# Fitting a minibinder to a DUF302 protein

The surface covered by this binder offered an exposed strand edge, a hydrophobic patch beside it, and a helix carrying lysines along the rim. It belonged to our target, a DUF302 domain-containing protein from Thermoanaerobacterium.

Target sequence: MGLDITKEVAYSFAEAVEKVKEALKGVGFGILVEIDMKDTIKKKIGKDMMNYVILGACNPTYAYEVLNIDPEVGLLLPCNVIVYEKSDGSVVVSAIDPLKALPSNDEKLSKIAEEVADKLKKAIDVL

The 94-residue minibinder laid its first strand along that edge and its fourth helix across the patch.

Starting design: GVPEADILDVDSIRMIDENGNYLTRRDYNNDPDVRVLMDMLQAAFRMTRRQIRRFRPRVRRRFRDNLYFLFALQAALTFLEFFAYLAGDDADDD

Co-folded model of the target and the binder:
Amino acid sequence: MGLDITKEVAYSFAEAVEKVKEALKGVGFGILVEIDMKDTIKKKIGKDMMNYVILGACNPTYAYEVLNIDPEVGLLLPCNVIVYEKSDGSVVVSAIDPLKALPSNDEKLSKIAEEVADKLKKAIDVL
Amino acid sequence: GVPEADILDVDSIRMIDENGNYLTRRDYNNDPDVRVLMDMLQAAFRMTRRQIRRFRPRVRRRFRDNLYFLFALQAALTFLEFFAYLAGDDADDD
């Protein structure tokens, strides 16, 4: 079922969050927003959960290009990258696969999605 | 560095600038766009799913010339809409 770009990493949760931000920056993706899901879930519904953060990653050039082809792509931006800690203490980094997130019959849009997927994979592979 | 207390944090959501730095109280005080961004985020935290959906066009109009802030706020609204759904506020889930 892993239709995303996923890797278990040998970092602690806090280290993984910082390392993934650095790796994404290295491939041209800045983080626009960071959401602490554990704290948000506790505040919103009073439930406990594992360490889990969502990072909204964006490359402005790719974002501009895809929006010029199909403005509805904005519903899928920014690209989500998550970091979470499993019950056994292992830490996972996972990025959305834009080829699977984009329903597209446009060749330019598919090519951009391939380039984005390749960059996200490269960022996660160095972790 | 920036002391943790100076980082803007709306209920565990933090916005990050183009240089990879968290937005701070100083940014809020000195930049009207940061002020509007963070005020809209704070208002949205209390909204139902339906209210968030009606709020999105206002966000798009306010930040149509600032894609960085537009996308950051849209990402936060999507999570807040999902959280409103999980909290049992599903009146307009159709």

Every structure and binding verdict here came from computation, and none from experiment. At each step, a script made one or more swaps in the incumbent, the best design so far. Residues belong to the binder unless identified as the target's.

## 1. Phe45→Tyr

Phe45, in the second helix, rested against target Lys44 and made a backbone hydrogen bond with it. Tyrosine left predicted binding about the same, and the incumbent stayed. Both contacts persisted, suggesting that the added hydroxyl had little to do.

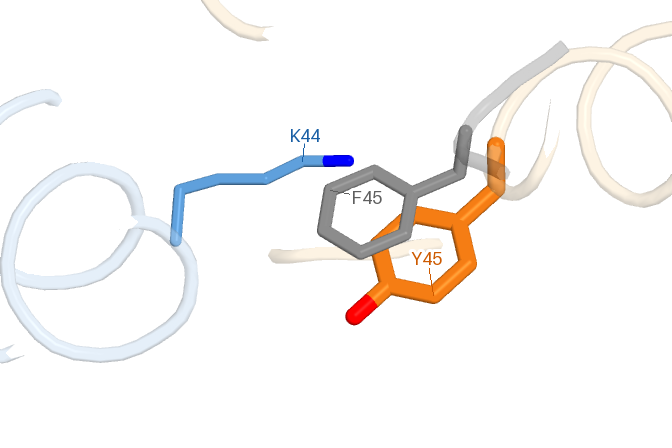
Phe45→Tyr beside target Lys44, with the old side chain gray, the new one orange and the target blue. The close-ups each come from a single predicted structure, whose polar contacts are dashed; only those that persist from model to model count as bonds in the text.

## 2. Arg14→Phe and Leu67→Val

Arg14 paired its strand backbone with that of target Glu34, while Leu67, in the fourth helix, grazed the target's own Leu67. The swaps were predicted to be neutral and were dropped. Phe14 kept the pairing and leaned on target Glu34, while Val67 had no lasting contact. Backbone hydrogen bonds can survive very different side chains.

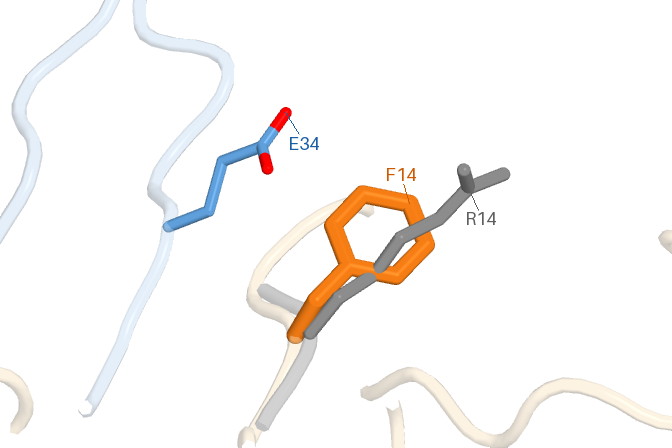
Arg14→Phe beside target Glu34.

## 3. Met15→Glu and Asn19→Leu

On the strand, Met15 lay against target Val33, and in the following loop Asn19 brushed target Lys25. This variant was a poorer predicted binder and was discarded. It could not be placed reliably on the target. Putting a charge beside valine may have been costly, though neither swap was tested alone.

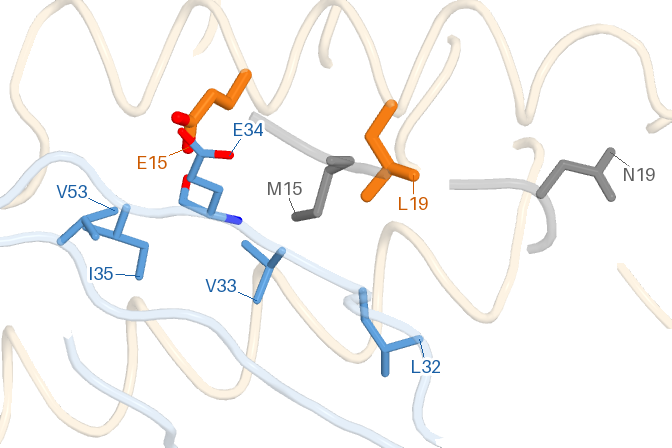
Met15→Glu and Asn19→Leu, overlaid on the incumbent's pose, with target Leu32 through Ile35 and Val53.

## 4. Ile13→Gln and Ile16→Val

Both isoleucines sat on the strand: Ile13 touched target Ile35, while Ile16 met target Ile31 and Leu32, pairing backbones with the latter. The swaps were predicted to weaken binding and were rejected. No dependable arrangement emerged, perhaps because both reduced the strand's hydrophobic surface.

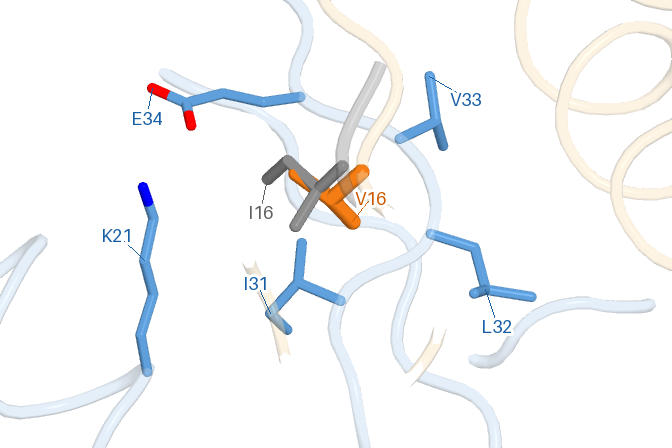
Ile16→Val near target Ile31, Leu32 and Val33.

## 5. Ser12→Gly and Phe79→Ile

Ser12, just before the strand, paired backbones with target Asp36 and hydrogen-bonded to target Asp39 and Lys43. Phe79, in the fourth helix, covered target Ile35 and Ile54. The result was a predicted gain and became the incumbent.

Gly12 kept the pairing and a backbone hydrogen bond to target Asp39, while Ile79 added target Met37 to the old contacts. A more flexible loop or a better-fitting hydrophobic side chain may have outweighed the new proximity of Asp9 to the like-charged target Asp39.

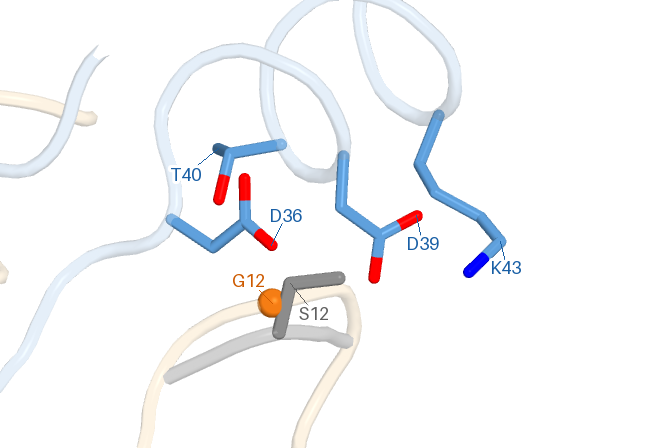
Ser12→Gly near target Asp36, Asp39, Thr40 and Lys43.

## 6. Gly12→Lys and Ala72→Thr

Gly12 made backbone hydrogen bonds with target Asp36 and Asp39, and Ala72, in the fourth helix, sat against target Leu32. A large predicted loss ruled this pair out. With the binding geometry uncertain, we could only suspect that one or both positions lacked room for a larger side chain.

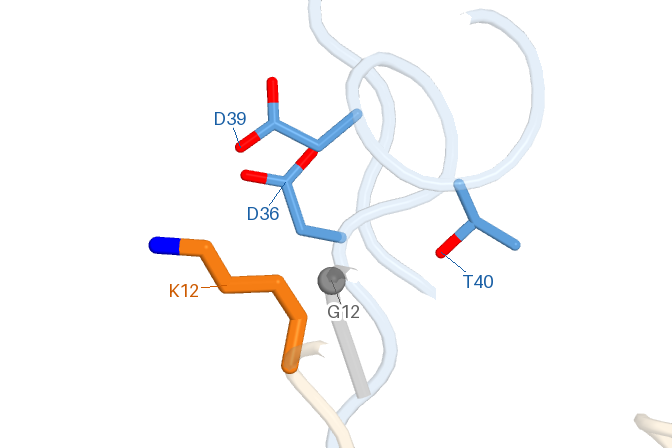
Gly12→Lys near target Asp36, Asp39 and Thr40.

## 7. Ile13→Asn and Ile16→Phe

Back on the strand, Ile13 contacted target Ile35, and Ile16 target Ile31 and Leu32. These swaps were predicted to impair binding severely, so the incumbent held. There was no trustworthy complex to inspect. Polarity at 13, bulk at 16, or both may have unsettled the strand.

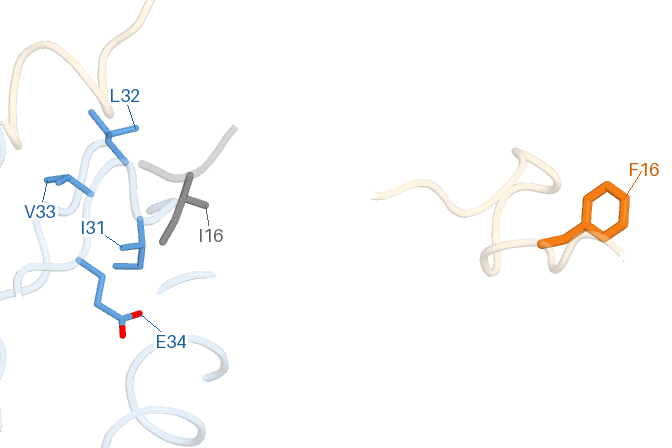
Ile16→Phe, overlaid on the incumbent's pose, with target Ile31 through Glu34.

## 8. Tyr68→His

Tyr68, in the fourth helix, leaned on target Leu32. Histidine was predicted to strengthen binding and was carried forward. It kept that contact, while Ile16 reached target Val33 and Gln74 hydrogen-bonded to the backbone of target Leu77. The smaller ring may have let the binder settle closer, showing how one swap can act beyond its neighbors.

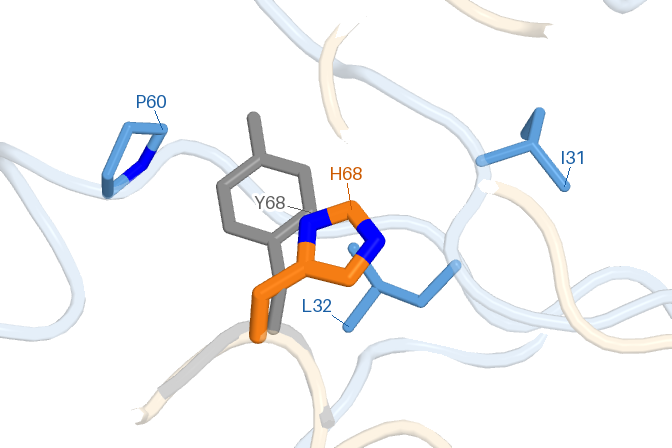
Tyr68→His near target Ile31, Leu32 and Pro60.

## 9. Ile13→Phe and Phe45→Tyr

Ile13 met target Ile35, and Phe45 met target Lys44. The variant was a far poorer predicted binder and was set aside. Its placement was uncertain. Since Tyr45 had been neutral in step 1, suspicion fell on Phe13: shape probably mattered there as well as hydrophobicity.

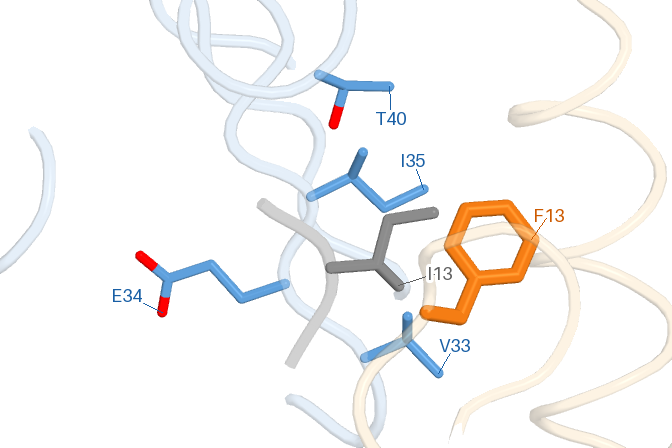
Ile13→Phe near target Val33, Glu34, Ile35 and Thr40.

## 10. Leu67→Phe and Ile79→Met

Leu67 only skimmed target Leu67, whereas Ile79 engaged target Ile35, Met37 and Ile54. Predicted binding hardly moved, and neither swap was kept. Phe67 made fuller contact with the target leucine, and Met79 retained the same partners. Both sites seemed to accept several hydrophobic shapes.

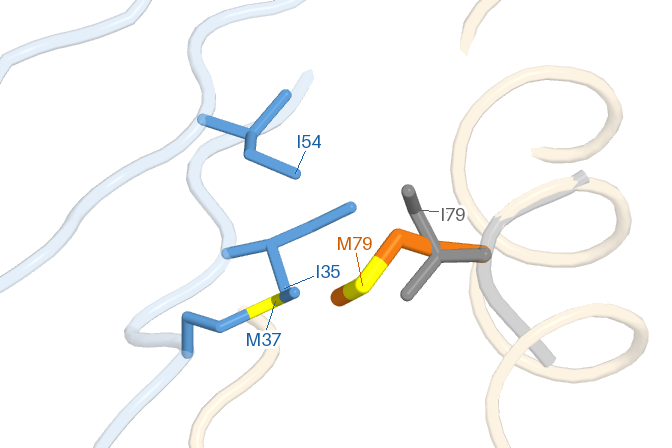
Ile79→Met among target Ile35, Met37 and Ile54.

## 11. Ile79→Glu and Phe83→Val

Ile79 lay against target Ile35, Met37 and Ile54. One helical turn along, Phe83 spanned target Met37, Thr40, Ile41 and Lys44. The pair brought a large predicted gain and became the incumbent.

Glu79 kept target Ile35 and Ile54, and Val83 kept target Ile41 and Lys44. Fewer contacts and a charge on a hydrophobic patch did not explain the outcome. Valine may have relieved crowding against the target helix, but its contribution was not isolated.

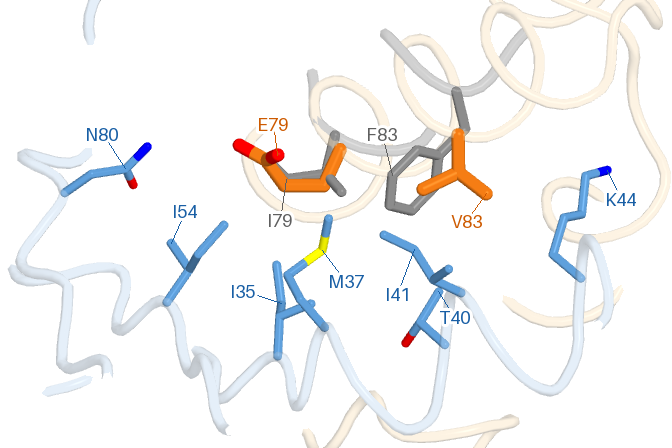
Ile79→Glu and Phe83→Val near target Ile35, Met37, Ile41, Lys44 and Ile54.

## 12. Tyr22→Phe and Val83→Tyr

From its loop, Tyr22 hydrogen-bonded to target Lys21 and Glu34, while Val83 touched target Ile41 and Lys44. The swaps were expected to hurt binding badly and were rejected. Phe22 still rested on target Glu34 but lacked the hydrogen bonds, and Tyr83 added target Met37 and Thr40. The missing hydroxyl at 22, renewed crowding at 83, or both could have been responsible.

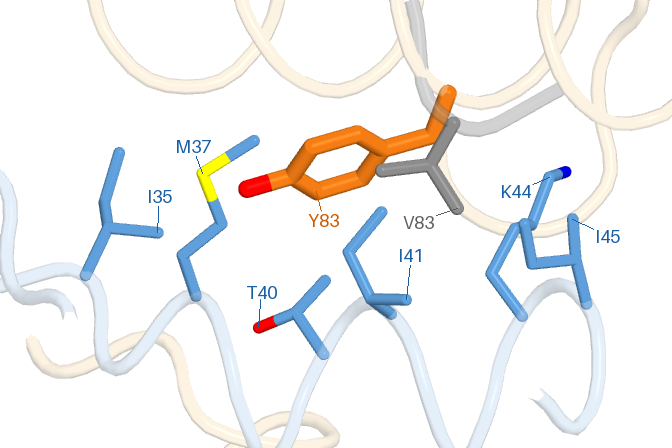
Val83→Tyr near target Met37, Thr40, Ile41 and Lys44.

## 13. Leu37→Ala, Phe45→Ala and Ala84→Leu

In the second helix, Leu37 had no regular target partner, while Phe45 lay against target Lys43 and Lys44. Ala84, in the fourth, just reached target Lys44. The prediction was essentially unchanged, so the incumbent remained.

Ala45 kept only the backbone hydrogen bond, and the other two sites gained nothing. Elsewhere, Val83 picked up target Met37, while Met15 and Ile16 lost target Val33. The ring at 45 appeared dispensable, although opposing effects could have cancelled.

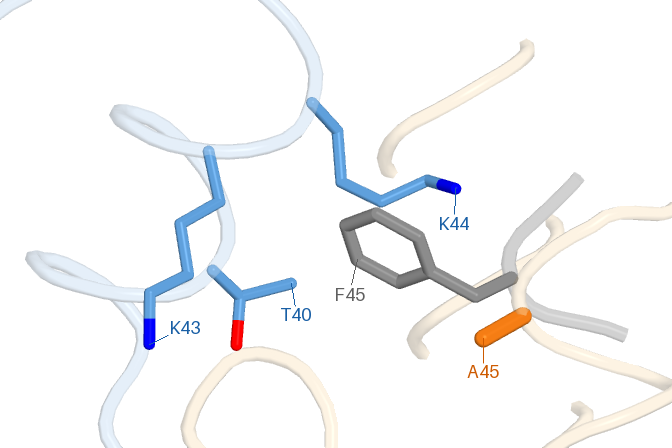
Phe45→Ala near target Thr40, Lys43 and Lys44.

## 14. Phe45→Ala, Ala75→Leu and Glu79→Val

Phe45 still met target Lys43 and Lys44. In the fourth helix, Ala75 touched target Pro78, and Glu79 target Ile35 and Ile54. Together the swaps were predicted to improve binding, and all were kept.

Leu75 spanned target Val33, Ile54 and Pro78, Val79 met target Ile35 and Met37, and Ala45 retained its backbone hydrogen bond. Among other shifts, Asp11 left target Lys43 for a salt bridge with target Lys44, and Val83 lost target Ile41. Fuller hydrophobic coverage of the patch was a plausible reason, though no single swap could claim the credit.

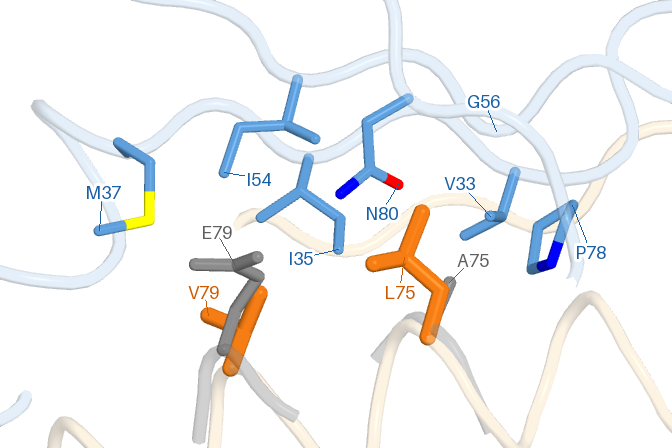
Ala75→Leu and Glu79→Val near target Val33, Ile35, Met37, Ile54 and Pro78.

## 15. Ala87→Gln

Near the end of the fourth helix, Ala87 lightly brushed target Lys44 and Ile45. Glutamine made no clear difference to predicted binding and was not retained. It hydrogen-bonded to the backbone of target Lys44, but at the rim such a bond may merely replace one with water.

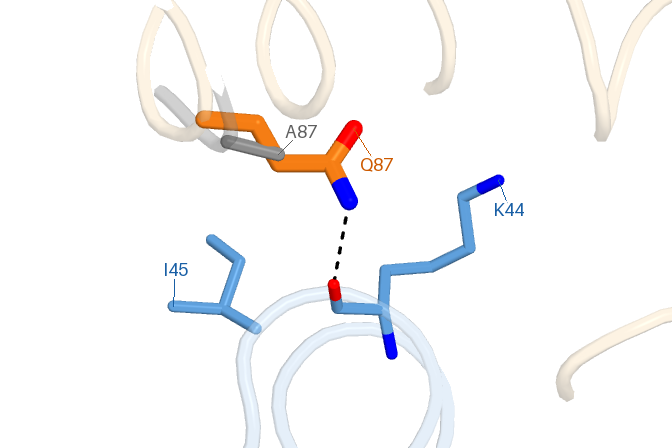
Ala87→Gln beside target Lys44 and Ile45.

## 16. Asp17→Val and Tyr22→Asp

In the loop after the strand, Asp17 grazed target Ile31, and Tyr22 hydrogen-bonded to target Lys21 and Glu34. The outcome was a predicted loss, and the incumbent stood. Val17 found no stable partner, while Asp22 gave up tyrosine's bonds and brought a negative charge near target Glu34. That seemed the likelier cause, though the swaps were not separated.

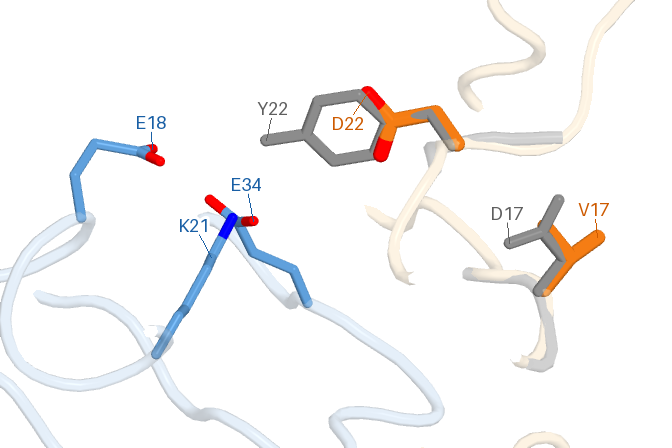
Asp17→Val and Tyr22→Asp with target Glu18, Lys21 and Glu34.

## What this target wants from a binder

The best design came from step 14 and was a far better predicted binder than the start. It carried Ser12→Gly, Phe45→Ala, Tyr68→His, Ala75→Leu, Phe79→Val and Phe83→Val.

Final design: GVPEADILDVDGIRMIDENGNYLTRRDYNNDPDVRVLMDMLQAAARMTRRQIRRFRPRVRRRFRDNLHFLFALQLALTVLEFVAYLAGDDADDD

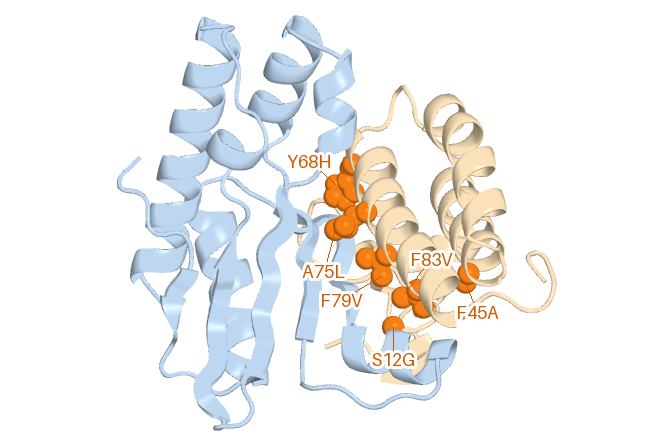
The final complex, with the target pale blue, the binder pale orange and side chains that differ from the start as orange spheres.

Along the strand edge, the predictions favored backbone pairing from positions 12, 14 and 16 to target Asp36, Glu34 and Leu32, supported by hydrophobic Ile13, Met15 and Ile16. Beside them, Tyr22 offered its hydroxyl to target Lys21 and Glu34. Every variant replacing one of those four side chains was a predicted loss, although each contained two swaps.

Over the patch, the predictions favored histidine at 68, leucine at 75 and compact valine at 83, the last two judged only alongside other swaps. Phe71, never varied, covered target Leu67, Leu77 and Pro78. Position 79 accommodated several side chains, even glutamate, while 14, 45, 67 and 87 seemed permissive.

With the same caution about combined swaps, the predictions favored keeping 12 and 72 small, and avoiding polar or aromatic residues at 13, negative charge at 15 or 22, and large rings at 16 or 83.